Target, the phage gp6-like head-tail connector protein from Pseudomonadota: MSTVALGDAKAHLNVEHSDDDTYIQGLIDAAEDHVAQYLNRDLPWKDDLGQEVSVPASVIAAIKLLIGTLYEVRETTVVGTIVSEVPAFTHLLAPYRVDWGI

Starting nanobody, numbered sequentially along its chain: QVQLVESGGGLVQAGGSLRLSCAASGFLSNVILMGWYRQAPGKEREFVAAIIGGSGRTYYADSVKGRFTISRDNAKNTVYLQMNSLKPEDTAVYYCAVSRLLDFDYLKIFTYWGQGTQVTVSS

Here is the predicted structure of the unmutated complex.
Amino acid sequence: MSTVALGDAKAHLNVEHSDDDTYIQGLIDAAEDHVAQYLNRDLPWKDDLGQEVSVPASVIAAIKLLIGTLYEVRETTVVGTIVSEVPAFTHLLAPYRVDWGI
Amino acid sequence: QVQLVESGGGLVQAGGSLRLSCAASGFLSNVILMGWYRQAPGKEREFVAAIIGGSGRTYYADSVKGRFTISRDNAKNTVYLQMNSLKPEDTAVYYCAVSRLLDFDYLKIFTYWGQGTQVTVSS
């Protein structure tokens, strides 16, 4: 079960039709996997008592930004190489990252 | 520098088959998305099929479902599009594209497009 629901992702993308539902679900899966790898945590993660932690709003926002970047870059592009950037993207994630050691 | 080269296009009768290939000429890492798109004369470029890099799941436009199959060969850095039961409406230039996430701190994504290969389906 994904942390970001398909309907929420579609709302973020401003997509009202269902023609791309399975594709958008794939983007959700890819985005959550990459964010979880950065955080070095499962999504959702568990606290010291083994209880699921509600995923912070900033982490949800980061997942949605990654989904949107992937969706937008391929929709209307020119031939050649295209670069898309979201400056300071990891500021949304850094407070929740688990580092090696201290 | 990565370049994508499409091949396998051509002229085919309706009901026939073609297999498109998209070979990368450089090192590919951190691939998030690979896909095929097409543009017919006088129309906008449209999505045809995609593979998600991590999961390997495949996705298709409704107009090609059940007729087209996307696949990849990681050892050859190649993406394929098997097109069966071709219709005149499938006539278009077919483009492949690959998206890589190269800098997570800035969410820097590089998307590479091929030059396109012509597919023409005659009645």

All structures and binding outcomes here are computed, not measured.

## Trial 1

With L33D, L101F and I109T, the binder is predicted to bind the target far less avidly than the starting design. In the binder's CDR3 loop, L101 originally rests on target H34 and I109 on target T69 and L70, while L33 in CDR1 only grazes target Y23. The variant has no reliable pose, but a polar threonine may suit that leucine poorly. The starting design remains the running best.

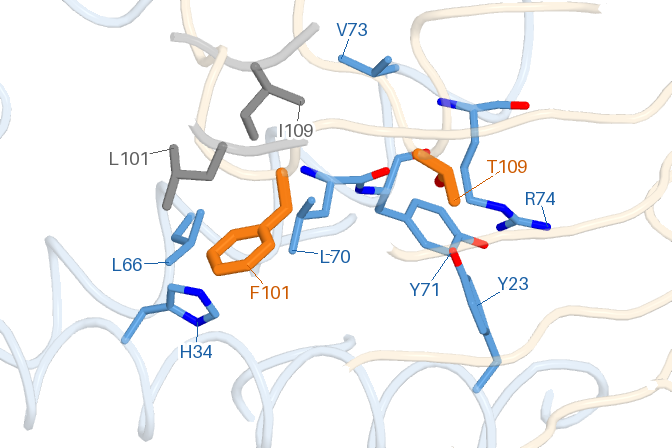
I109T and L101F overlaid on the earlier pose near target H34, L66 and L70, with old side chains gray, new ones orange and target residues blue. These views use one predicted model apiece and draw its polar contacts as dashes; the description keeps to bonds found in a majority of the models.

## Trial 2

The combination of I32W, K108R and I109T is likely a setback for predicted binding and is dropped. Binder I32 in CDR1 fits against target H34 and L70, and binder K108 against target V83 and E85. Tryptophan may be too bulky here, but the new contacts are uncertain and the recurring I109T could also be responsible.

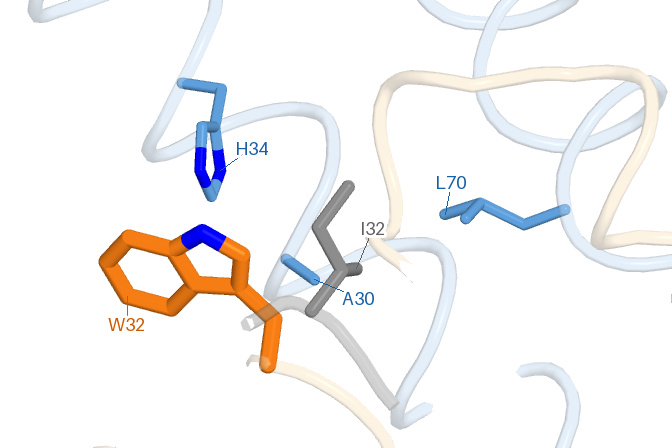
I32W overlaid on the earlier pose beside target A30, H34 and L70.

## Trial 3

Predicted engagement of the target by the D105I, L107F, F110D variant wanes sharply. In the running best, these CDR3 residues meet target T90 (D105), target L66, V86 and F89 (L107), and target V83 (F110). The variant cannot be placed reliably, although a charge beside the nonpolar valine is one plausible cost.

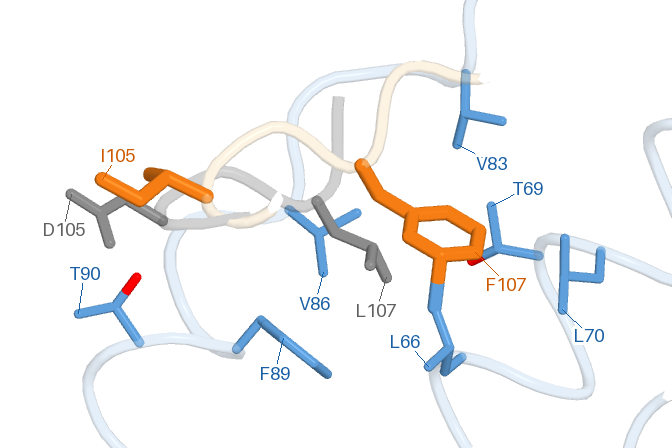
L107F and D105I with target L66, V86, F89 and T90.

## Trial 4

Next to the running best, the L33F, Y59A, F104W, L107I variant is predicted to bind worse. Binder Y59 in CDR2 covers target T22 and G26, and F104 in CDR3 sits among target H34, V35, Y38, F89, T90 and L93. Alanine removes the first ring and tryptophan enlarges the second, so lost packing or crowding may contribute, though no dependable pose shows either.

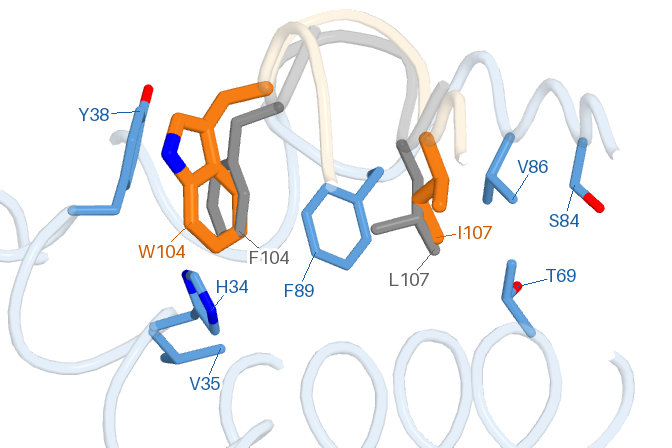
L107I and F104W with target H34, Y38, V86 and F89.

## Trial 5

With Y59G, F104Y and Y106F, the binder is expected to bind less avidly. Glycine strips away the side chain lying on target T22 and G26, while F104Y brings a hydroxyl into largely hydrophobic surroundings. Y106F keeps an aromatic ring where the binder touches target P87. The resulting geometry is uncertain, and these effects cannot be separated.

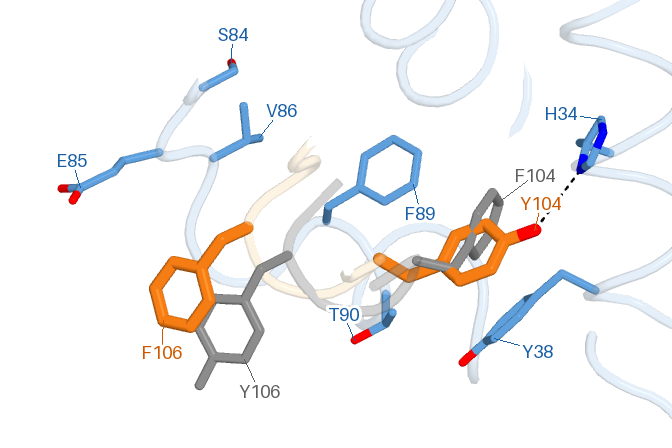
F104Y and Y106F with target H34, Y38, V86 and F89.

## Trial 6

Together, I32M, L33V and Y59F are likely a major setback for predicted binding. The swaps are chemically mild: the CDR1 positions facing target H34, L70 and Y23 stay hydrophobic, and binder position 59 loses only its hydroxyl. No trustworthy pose emerges, and the old contacts do not explain so large a loss.

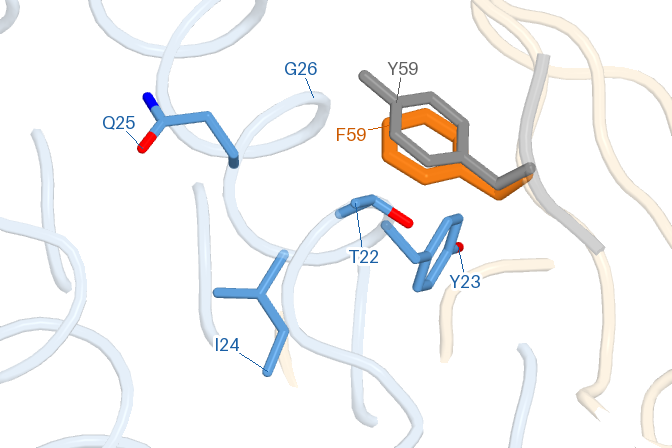
Y59F overlaid on the earlier pose beside target T22, Y23 and G26.

## Trial 7

Modelled engagement by the L107F, I109V, F110L, Y112A variant weakens. These swaps enlarge binder position 107 and shrink the CDR3 side chains that meet target T69 and L70 (I109), V83 (F110) and T81 (Y112). Poorer packing along the target's helix and strand is possible, but the new arrangement is unresolved.

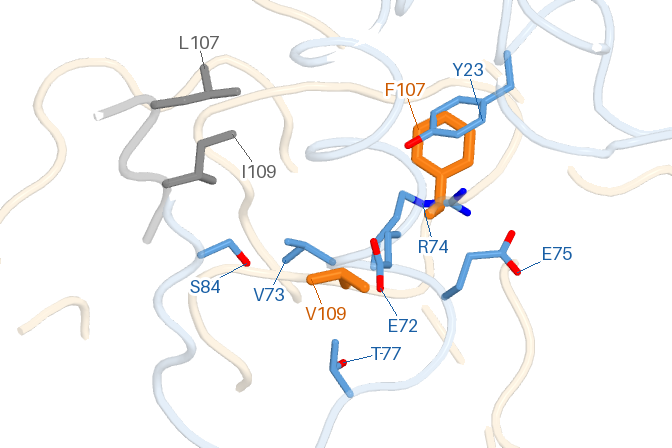
L107F and I109V overlaid on the earlier pose, with target V73, R74 and S84.

## Trial 8

Compared with the running best, the Y106M, L107H, I109L variant is predicted to bind far worse. Binder Y106 and I109 originally form backbone hydrogen bonds with target V86 and S84, respectively. Leucine lacks the beta branching that favors an extended strand, so I109L might loosen this pairing, although the model offers no firm pose to check.

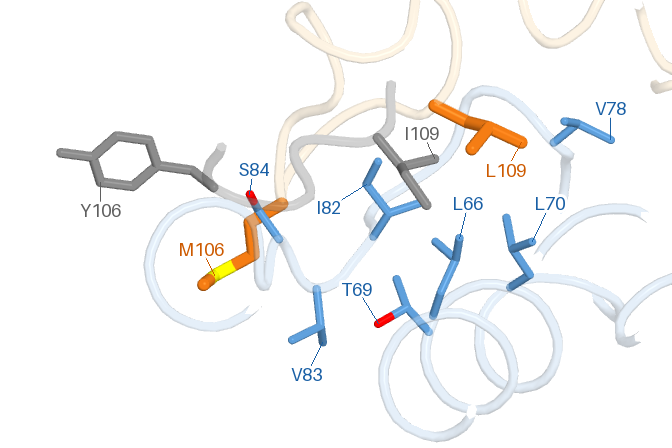
I109L and Y106M with target L66, T69, L70 and S84.

## Trial 9

With L33Y, Y59L and L107M, the binder is expected to bind much less avidly. Tyrosine adds bulk near target Y23, leucine replaces the flat ring over target G26, and methionine puts a more flexible chain by target L66 and F89. Any of these could spoil the fit, and the variant's own contacts are unknown.

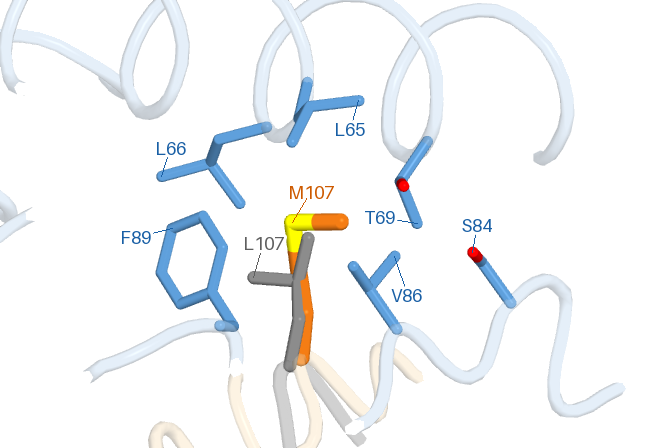
L107M with target L65, L66, V86 and F89.

## Trial 10

The set L33D, L101T, F104D and L107F is likely a large setback for computed binding. F104D places a carboxylate where a phenyl ring lies against target V35, Y38 and F89, and L33D adds another near target Y23. Burying these charges could be costly, but no reliable pose supports a specific cause.

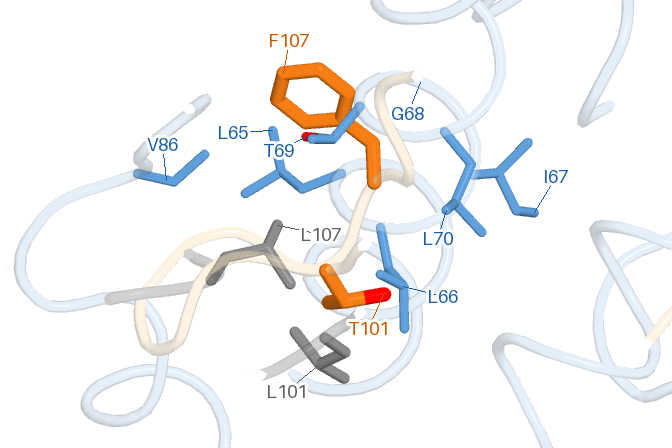
L107F and L101T overlaid on the earlier pose, with target L66, L70 and V86.

## Trial 11

Predicted engagement by the Y106F, L107T, F110Y variant falls steeply. Threonine shortens the binder's reach toward target L66, V86 and F89, while the other swaps remove a hydroxyl near target P87 and add one near target V83. With the variant's placement uncertain, the cause stays open. The starting design is still the running best.

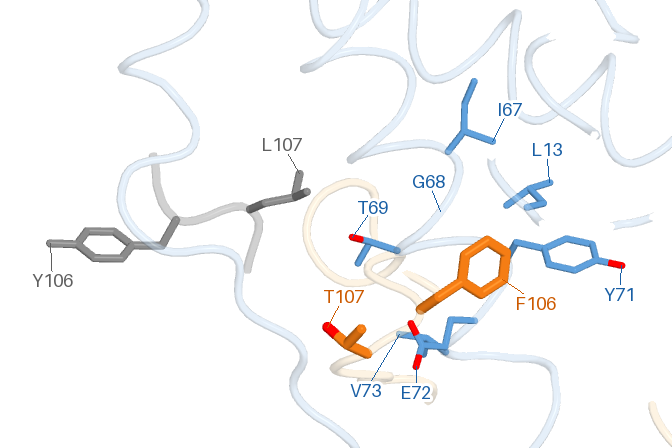
Y106F and L107T overlaid on the earlier pose, with target T69, Y71 and V73.

## Trial 12

Next to the running best, the I32L, I52L, Y106Q, T111S variant is predicted to bind better, and all four swaps carry forward. Binder L32 keeps the contacts with target H34 and L70. In CDR2, L52 still touches target A30 but trades target G26 for D29. Binder Q106 gives up the packing against target P87 while keeping the backbone hydrogen bond to target V86.

Binder S111 stays against target V73, but its backbone bonding shifts from target I82 to G80 and T81. Nearby, binder I109 gains a backbone bond to target V83, and binder F110 moves from V83 toward target G80 and I82. Binder K108 and Y112 lose their packing on target V83 and T81, respectively. The gain may reflect this resettling of CDR3 along the target strand, though no single swap can be credited.

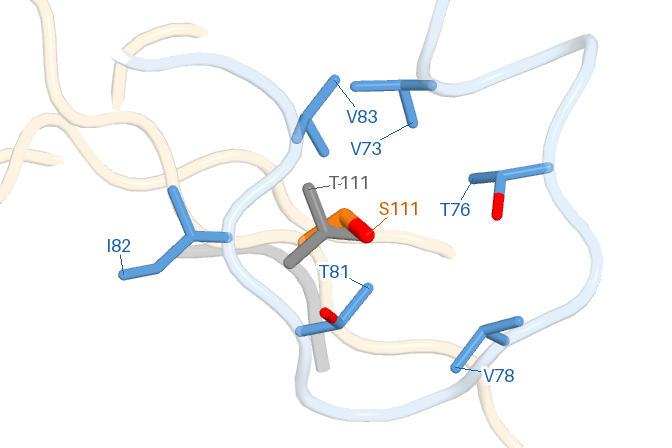
T111S with target V73, T81, I82 and V83.

## Trial 13

With Q106F, L107N and K108R, the binder is predicted to bind far less avidly than the new running best, and the swaps are discarded. Beforehand, binder Q106 pairs with the backbone of target V86, L107 nestles against target L65, L66, V86 and F89, and K108 forms a salt bridge with target E85. The swaps exchange polar and hydrophobic character at positions 106 and 107 and enlarge the charged group at 108. Without a dependable pose, it is unclear which matters.

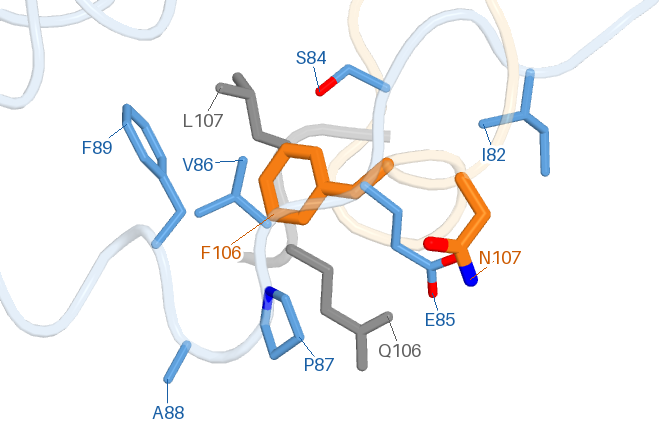
L107N and Q106F overlaid on the earlier pose near target E85, V86, P87 and F89.

## Trial 14

Combining L33G, K108R, F110S and Y112H is likely a severe setback for predicted binding. In the running best, binder L33 touches target L27, F110 lies along target G80, T81 and I82, and Y112 only brushes target G80. Glycine and serine remove much of that surface, and arginine may alter the salt bridge to target E85. These remain inferences, since the variant's interface is unresolved.

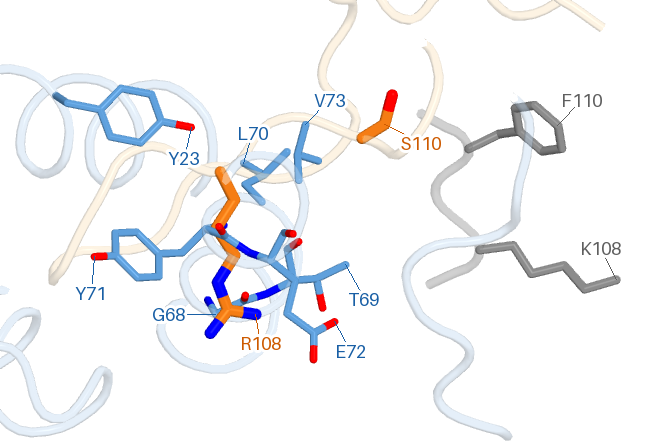
F110S and K108R overlaid on the earlier pose, with target T69, L70 and V73.

## Trial 15

Predicted engagement by the L101G, L107N, F110Q variant intensifies greatly, making it the running best. Binder position 107 exchanges hydrophobic packing for a polar network. N107 pairs backbone to backbone with target V86, hydrogen bonds to the backbone of target F89 and T90, and also packs against and bonds to T90 itself. Its small amide appears well suited to the polar groups where the target's loop enters a helix.

Binder G101, like the leucine before it, hardly reaches target H34, and Q110 keeps only target T81 of the phenylalanine's partners. Binder K108 and Y112 regain their packing on target V83 and T81, and S111 bonds to the backbone of target I82. Meanwhile, binder F104 loses target V35 and L93, and D105 loses its backbone bond to target F89.

L107N also appears in the much weaker variant of trial 13, so any benefit seems to depend on the surrounding residues. The gain belongs to the three swaps together.

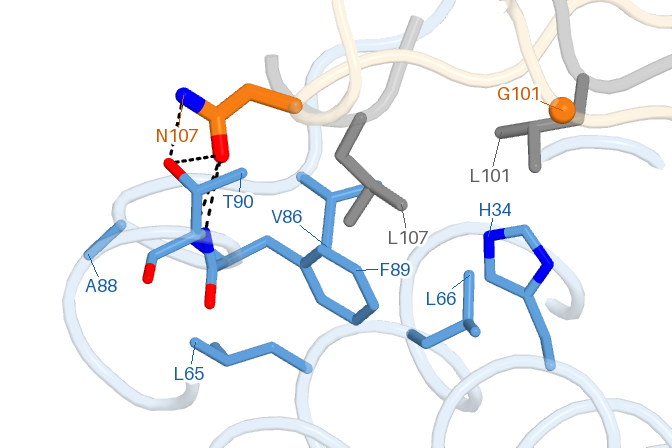
L107N and L101G with target H34, V86, F89 and T90.

## Trial 16

Against the running best, the R57Y, Y59L, N107M, K108R variant is predicted to bind far worse and is not kept. Binder R57 forms a salt bridge with target D29, and binder Y59 hydrogen bonds to the same residue. The swaps remove that charge and that hydroxyl, along with the binder amide that bonds to target F89 and T90. Losing these polar partners plausibly explains the drop, although the new pose is unreliable.

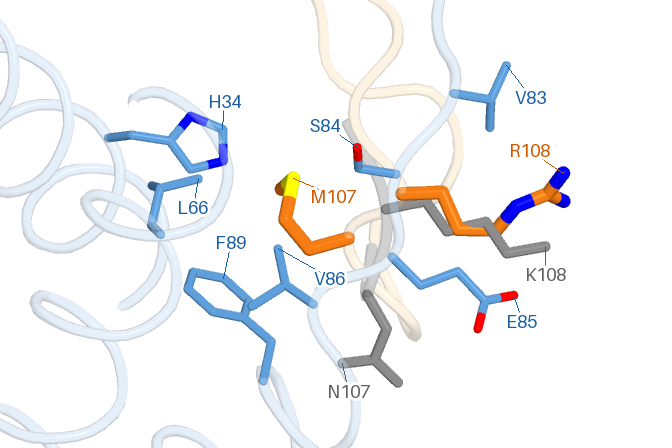
N107M and K108R with target V83, E85, V86 and F89.

## The resulting design

The overall best is the design from trial 15, which is predicted to bind far better than the start. It carries I32L, I52L, L101G, Y106Q, L107N, F110Q and T111S.

Its sequence: QVQLVESGGGLVQAGGSLRLSCAASGFLSNVLLMGWYRQAPGKEREFVAAILGGSGRTYYADSVKGRFTISRDNAKNTVYLQMNSLKPEDTAVYYCAVSRGLDFDQNKIQSYWGQGTQVTVSS

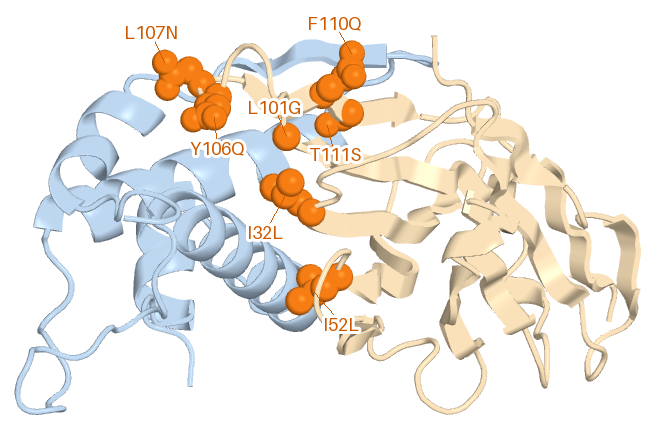
The whole final complex, with the target pale blue, the binder pale orange and side chains that differ from the start as orange spheres.

The predictions favor a binder that runs along the target's strand and flanking loops, with binder positions 107, 109, 111 and 113 making backbone hydrogen bonds to target V86, S84, I82 and G80. In this setting they favor asparagine at 107 for target F89 and T90, lysine at 108 for target E85, and isoleucine at 109 against target L66 and T69. Glutamine serves at binder positions 106 and 110, serine fits at 111, and position 101 needs no side chain.

On the target's helices, the favored binder has leucines at 32, 33 and 52, covering target H34, L66, L70 and A30. Arginine at 57 and tyrosine at 59 supply a charge and a hydroxyl for target D29, while the framework aromatics Y37 and F47 lie against target Y23.

The predictions argue against replacing binder L33, Y59, F104 or I109, against K108R, and against adding aspartate beside hydrophobic patches. Every variant with such a swap fares worse, but each also carries others, so these cautions rest on combinations and do not establish the cost of any one swap.